Side-chain replacements in a minibinder against a putative Streptomyces hydrolase

The target was a putative hydrolase from Streptomyces.

Target sequence: MSTPPQSGPDALPTPAQSVLLLIDHQPLPYLYSHRPTTVFGNVLSLAKAAEACRVPTVLTTSTEEHSGPLLQPLQVLFPDRGPITRTVTDPWQDRRVVDAVQATGRKNLVIAGLYTETCVTLSALHAADEGYAVHVVTDACAGVTAEAHELAVRRMALAGVVPVTRAAVGTRWAPHRTRNQQLLATLVPEAGA

Starting binder sequence: MTPEEALQRLLDEARENGFTGEEAFRVMMEILGPEAFSNPSPNLADRFGSEEDLERFLEEALA

Every structure and effect reported here came from computer prediction, and none was measured.

The first variant was Val27Lys. Val27, in the binder's second helix, rested against the target's Thr37 and Phe40. The replacement was expected to weaken the complex greatly, and the variant could not be placed reliably on the target. A long, charged lysine probably suited this largely nonpolar spot much less than a compact valine.

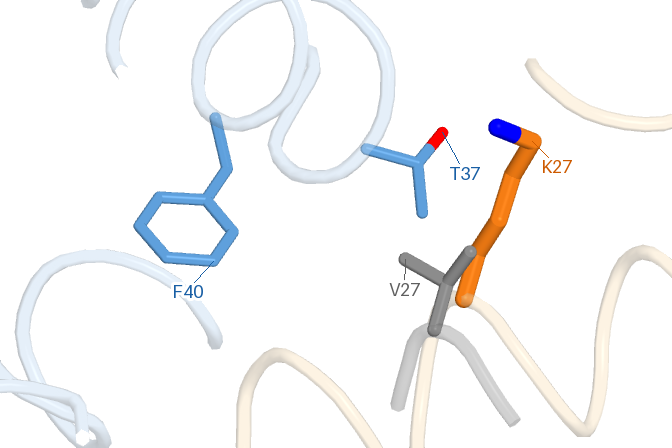
Val27Lys beside the target's Thr37 and Phe40, with the old side chain gray, the new one orange and target residues blue. In every panel, a dashed line is a polar contact in that particular model; the text follows the consensus of the predictions, so the two can differ.

Ala6Ser/Arg9Met/Glu13Arg changed the binder's first helix. Ala6 touched the target's Leu31 and Tyr32, and Arg9 touched His34 and hydrogen-bonded to the Val144 backbone. Glu13 lay by the target's Arg35 and hydrogen-bonded to the backbones and side chains of Thr37 and Thr38. This binder was predicted to bind far more weakly than the parent sequence, with no dependable binding mode. Methionine cannot donate arginine's hydrogen bonds, nor can arginine accept glutamate's, so either loss may have contributed.

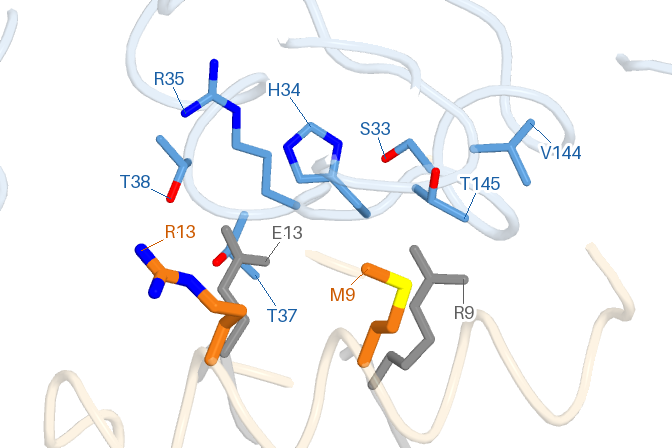
Glu13Arg and Arg9Met, overlaid on the parent's pose, near target residues including His34, Arg35, Thr37, Thr38 and Val144.

In Arg9Glu/Ile31Leu/Ser41Asp, the replaced residues were Arg9, with its bond to the target's Val144, Ile31, which met the target's Tyr30, Pro36 and Phe40, and Ser41, a loop residue without a lasting contact. Relative to the parent sequence, predicted binding deteriorated sharply, and the binder's position became uncertain. The charge reversal at position 9 was a plausible cause, though the change of shape at 31 and the added acid at 41 could also have mattered.

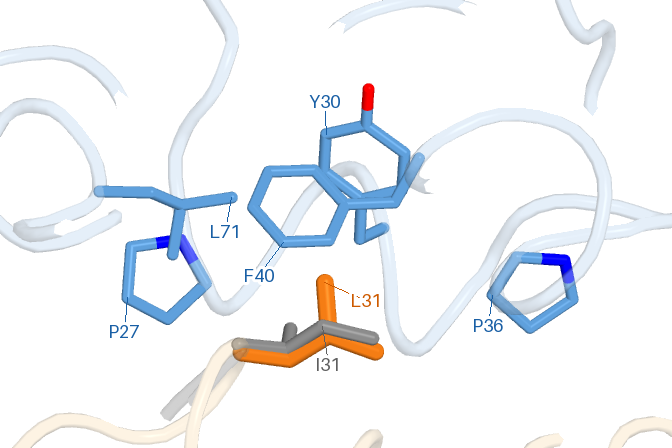
Ile31Leu among the target's Pro27, Tyr30, Pro36, Phe40 and Leu71.

Next came Arg9Leu/Phe19Gly/Leu32Ile. Arg9 lay along the target's His34, Phe19 reached from a loop to Thr37, and Leu32 grazed Pro27. These replacements were expected to leave the complex much weaker, and no trustworthy arrangement emerged. Leucine offers no side-chain hydrogen bond, and glycine may have loosened the binder's loop, but the effects could not be separated.

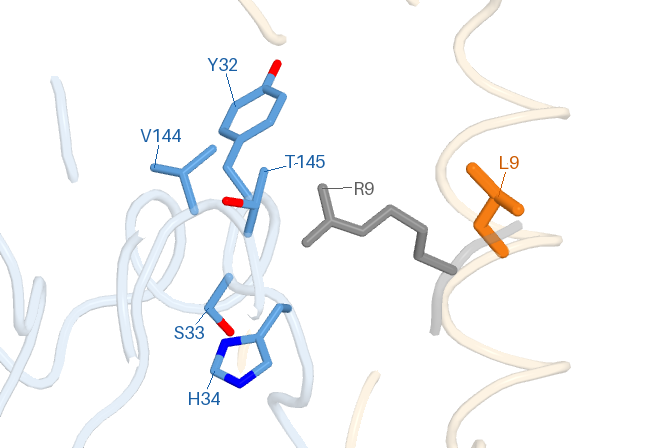
Arg9Leu near the target's Tyr32, Ser33, His34, Val144 and Thr145.

Ser41Tyr replaced a binder loop serine that had no consistent contact with the target. This binder was predicted to bind more strongly than the parent sequence. Tyr41 settled against the target's Ser67, Gly68 and Pro69, so the large ring apparently covered surface that serine was too short to reach. The variant became the new parent sequence.

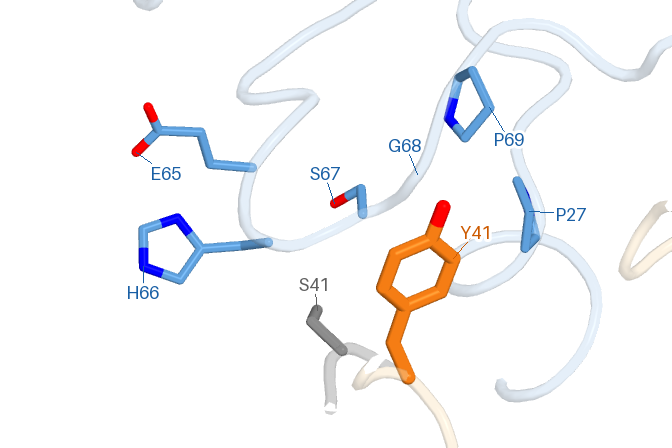
Ser41Tyr beside the target's Pro27 and the stretch from Glu65 to Pro69.

Val27Lys was then tried with Tyr41 in place. Here the binder's valine touched the target's Thr37, Phe40 and Val188. Relative to the parent sequence, modelled binding fell steeply, and the docking was again unreliable. The same result in both backgrounds suggested that this site tolerated a bulky charge poorly.

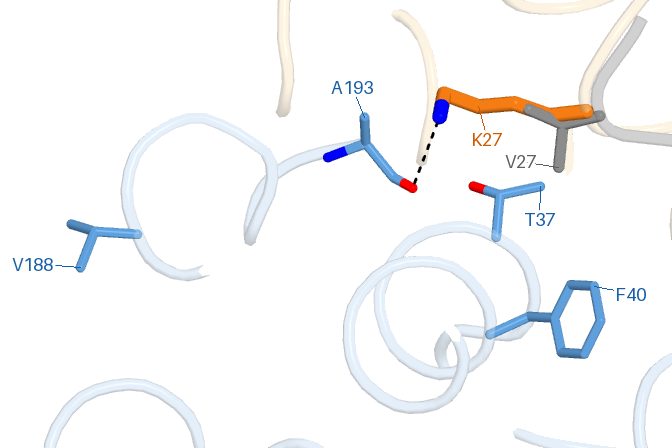
Val27Lys with the target's Thr37, Phe40, Val188 and Ala193.

Glu13Ile/Glu23Asp/Met28Pro spanned the binder's first two helices. Glu13 hydrogen-bonded to the target's Thr37 and Thr38, Glu23 had no regular partner, and Met28 brushed the target's Leu31. The set was expected to weaken the complex severely, and it gave no credible binding mode. Isoleucine could not make the glutamate's bonds, and a proline within the second helix may also have distorted the binder.

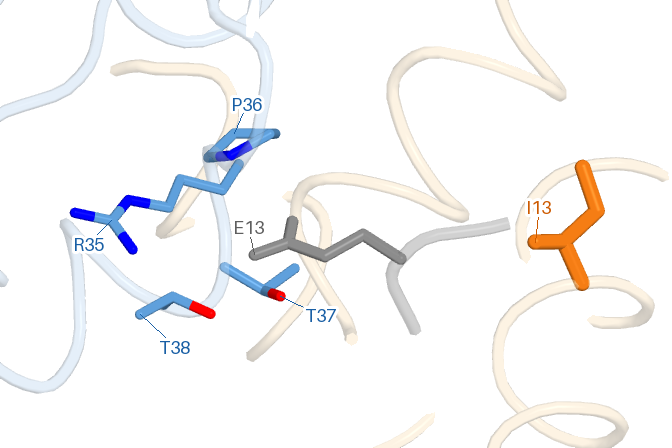
Glu13Ile, overlaid on the parent's pose, by the target's Arg35, Pro36, Thr37 and Thr38.

In Leu10Met/Asn17Ala/Pro42Ile, the original Leu10 touched the target's Pro36, Asn17 hydrogen-bonded to Thr37 and Thr38, and Pro42 met Leu31. This binder was predicted to bind more tightly than the parent sequence. Met10 reached the target's Leu31 as well as Pro36, Ile42 covered Leu28 and Leu31, and Ala17 made no lasting contact. The binder's Leu32 and Glu35 also closed onto the target's Pro27, with Glu35 reaching Gly68 too. Broader nonpolar contact probably outweighed the lost hydrogen bonds, although no single replacement could be credited. All three were carried forward.

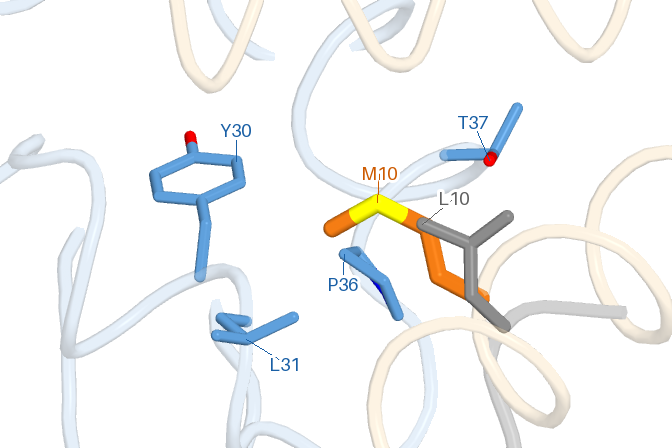
Leu10Met beside the target's Tyr30, Leu31, Pro36 and Thr37.

Arg9Glu/Tyr41Asp/Glu60Asp followed. In this parent, Arg9 hydrogen-bonded to the backbone of the target's Tyr32 and Ser33, Tyr41 lay against Leu28 and His66, and Glu60 had no steady partner. Relative to the parent sequence, predicted binding worsened greatly. Glu9 lost its hold on the target, while Asp41 kept the tyrosine's neighbours and added a hydrogen bond to His66. Asp60 stayed out of contact, and the binder's Leu32 picked up the target's Leu31. The likely costs were the missing backbone bonds and a small acid in place of a broad ring.

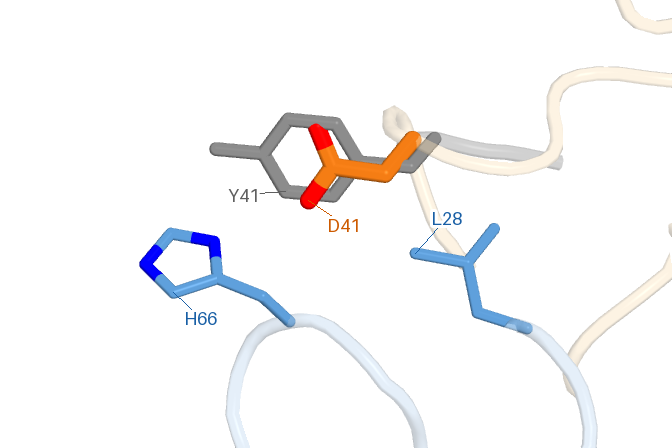
Tyr41Asp next to the target's Leu28 and His66.

Glu13Tyr changed only the binder glutamate that lay by the target's Arg35 and bonded to Thr37 and Thr38. It was expected to weaken the complex drastically, and the binder found no convincing position. A carboxylate can accept hydrogen bonds from neighbouring backbone amides and threonine hydroxyls at once, which a bulky, neutral tyrosine probably could not match.

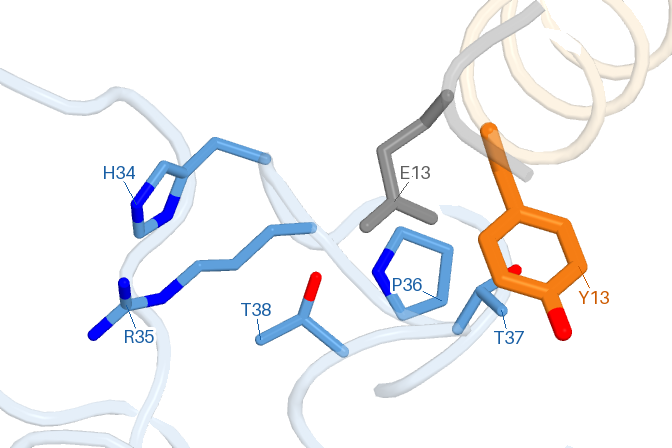
Glu13Tyr, overlaid on the parent's pose, along the target's His34 to Thr38.

In Phe19Ser/Met28Ile/Glu30Arg, the outgoing Phe19 touched the target's Thr37 and Pro189, Met28 had no persistent contact, and Glu30 touched Phe40. This binder was predicted to bind more strongly than the parent sequence. Arg30 lay across the target's Phe40 and Pro73, while Ser19 and Ile28 made no regular contact. The binder's Glu13 gained a salt bridge to the target's Arg35 and contact with Pro36, Met10 reached Thr37, and Ile31 lost Pro36. Arginine's long side chain may have suited the two rings, or the first helix may have seated better. All three replacements entered the parent sequence.

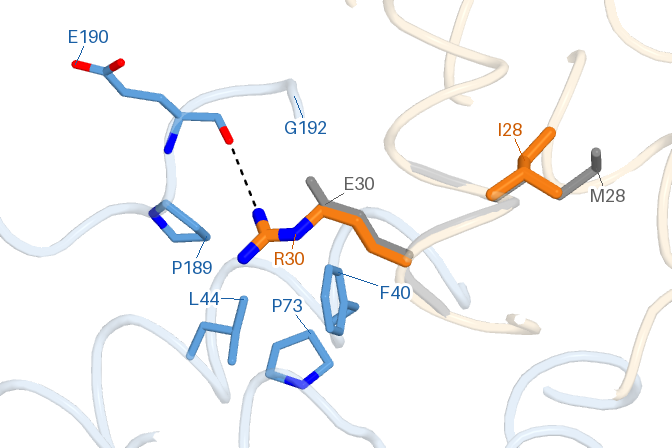
Glu30Arg and Met28Ile, with target residues including Phe40, Leu44, Pro73 and Pro189.

Met10Leu/Arg26Glu/Arg30Glu replaced a methionine touching the target's Leu31, Pro36 and Thr37, an arginine without a steady partner, and the arginine on Phe40 and Pro73. Relative to the parent sequence, computed binding dropped a long way. Leu10 kept only Pro36, Glu30 kept only Phe40, and Glu26 made no lasting contact. The binder's Ile31 regained Pro36, but Arg9 lost its bond to the target's Tyr32, and Glu13 and Glu16 lost their salt bridges to Arg35. The reduced reach at 10 and 30, or the added negative charge, may have unsettled the wider interface.

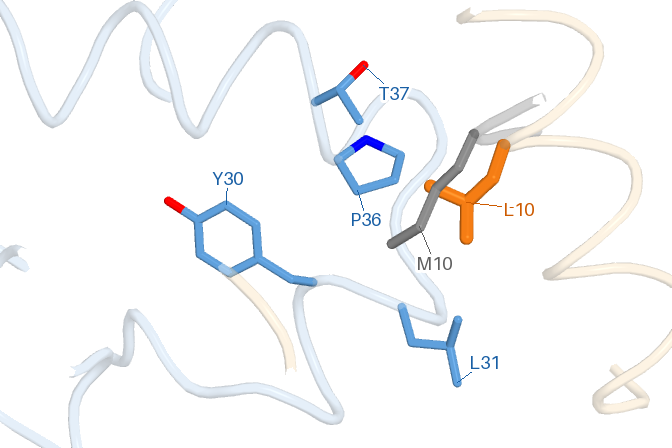
Met10Leu near the target's Tyr30, Leu31, Pro36 and Thr37.

Met10Leu/Arg30Glu/Ile42Pro restored three starting residues. Met10 and Arg30 had the contacts just described, and Ile42 covered the target's Pro27, Leu28 and Leu31. The combination was expected to weaken the complex greatly, and its geometry could not be predicted with confidence. Earlier parents had docked with these very residues, so their effect seemed to depend on the rest of the binder.

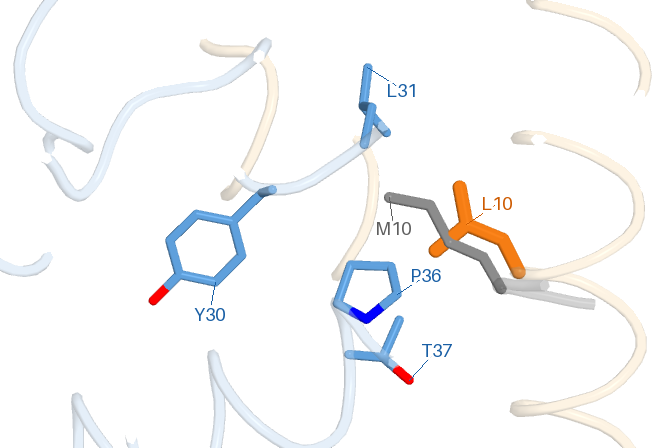
Met10Leu shown against the target's Tyr30, Leu31, Pro36 and Thr37.

In Glu13Asp/Arg26Ile/Glu35Arg, the parent's Glu13 engaged the target from Arg35 to Thr38, Arg26 had no consistent contact, and Glu35, in the third helix, lay against the target's Pro27, Gly68 and Pro69. This binder was predicted to bind much more weakly than the parent sequence. Asp13 kept the salt bridge and hydrogen bonds but fitted less closely against Thr37, and neither new residue at 26 or 35 held the target. The binder's Met10, Arg30 and Leu32 lost the target's Thr37, Phe40 and Pro27, respectively. The shorter acid or the vacated patch at position 35 may have shifted the binder.

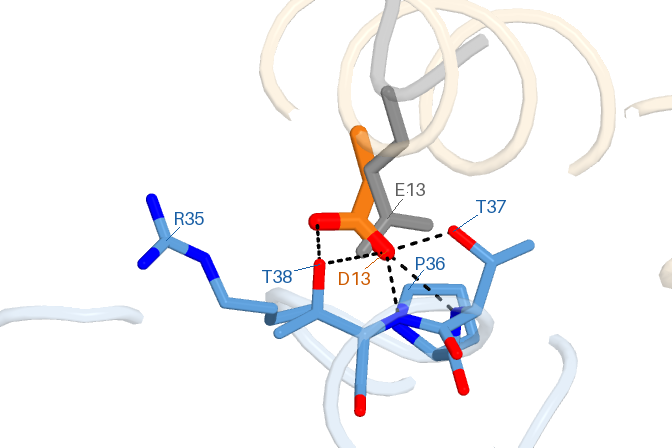
Glu13Asp beside the target's Arg35, Pro36, Thr37 and Thr38.

Leu7Phe/Glu13Ile/Leu32Ala involved Leu7, which skimmed the target's Leu31, Glu13, with its salt bridge and hydrogen bonds, and Leu32, which rested on the target's Pro27 and Leu31. Relative to the parent sequence, predicted binding declined sharply, with no reliable placement. Losing the carboxylate was a likely cause, given the Glu13Tyr result, and alanine would also have covered less nonpolar surface.

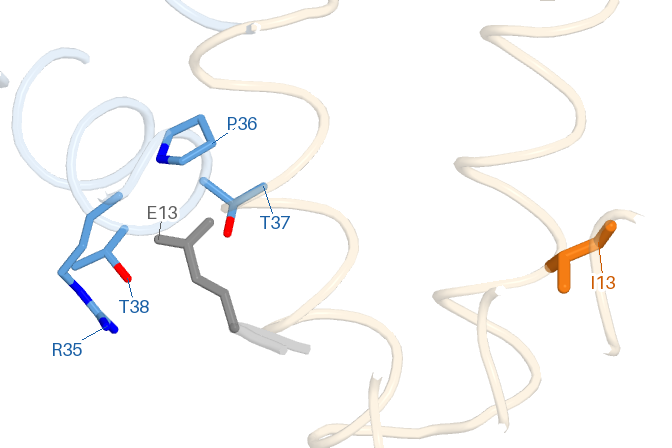
Glu13Ile, superimposed on the parent's pose, near the target's Arg35 to Thr38.

In Thr2Met/Arg9Gln/Glu23Trp, the original Thr2 and Glu23 only grazed the target's Tyr32 and Ala191, respectively. Arg9 touched the target's Ser33 and His34 and bonded to the backbone of Tyr32, Ser33 and Val144. The replacements were expected to leave the complex far weaker, and the binding mode was unresolved. Glutamine is shorter than arginine and probably could not bridge those carbonyls, although the bulky tryptophan may also have interfered.

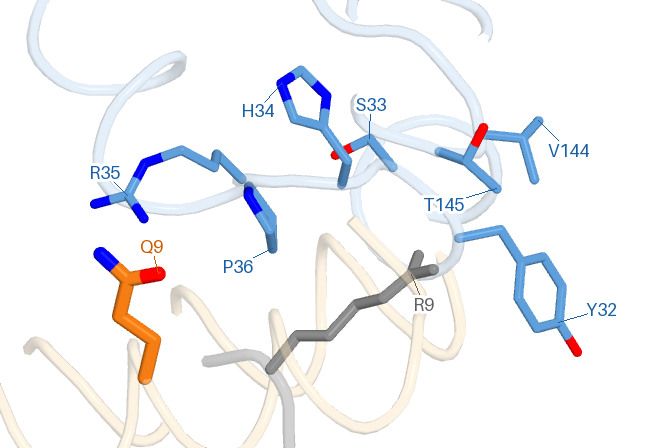
Arg9Gln, overlaid on the parent's pose, near target residues including Tyr32, Ser33, His34 and Val144.

Pro3Trp/Arg26Asn/Leu32Ser replaced a proline in slight contact with the target's Leu31 and Tyr32, an arginine without a regular partner, and the leucine on the target's Pro27 and Leu31. This binder was predicted to bind far more weakly than the parent sequence, and it could not be positioned dependably. A small, polar serine seemed a poor match for that nonpolar patch, but the other replacements could have shared the blame.

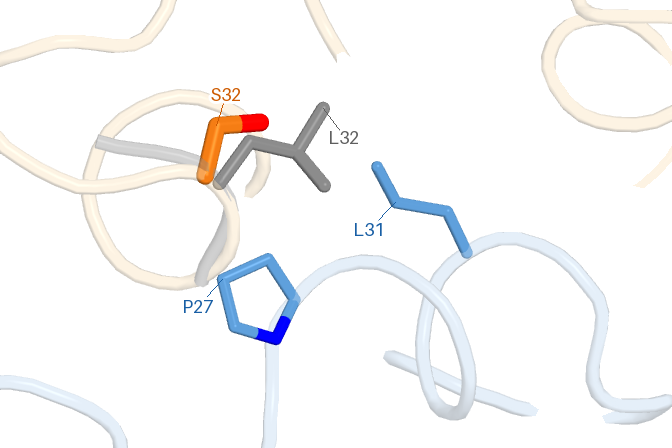
Leu32Ser beside the target's Pro27 and Leu31.

The best design overall carried Leu10Met/Asn17Ala/Phe19Ser/Met28Ile/Glu30Arg/Ser41Tyr/Pro42Ile. It was predicted to bind far better than the starting binder, with a confidently modelled interface.

Final binder sequence: MTPEEALQRMLDEAREAGSTGEEAFRVIMRILGPEAFSNPYINLADRFGSEEDLERFLEEALA

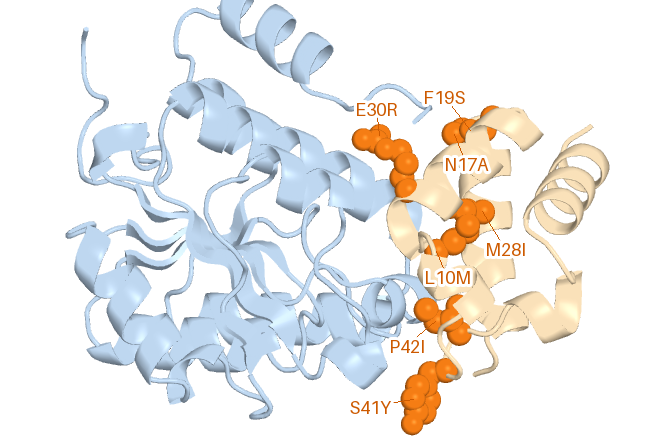
The whole final complex, with the target pale blue, the binder pale orange and side chains that differ from the start as orange spheres.

The predictions favored a binder whose first helix made well-placed polar contacts. Glutamate at position 13 bonded to the target's Thr37 and Thr38 and, along with Glu16, paired with Arg35. Arginine at 9 donated hydrogen bonds to the target's backbone at Tyr32, Ser33 and Val144. Every variant that changed position 9 or 13 fared much worse, though only Glu13Tyr was tested alone.

Around these, the predictions favored nonpolar coverage. The binder's Met10, Leu32 and Ile42 surrounded the target's Leu31, while Ile31 and the long Arg30 covered Phe40, and a compact Val27 sat on Thr37. An aromatic ring at 41, finally resting on the target's Leu28 and His66, was the only gain traced to a single replacement, and Glu35 covered the nearby Pro27, Gly68 and Pro69. The contacts of the binder's Asn17 and Phe19 appeared dispensable. The clearest things to avoid were lysine at 27 and tyrosine at 13. Combined replacements also argued, less firmly, against removing Arg9, shrinking Leu32, reversing the charge at 30 or 35, and putting an acid at 41.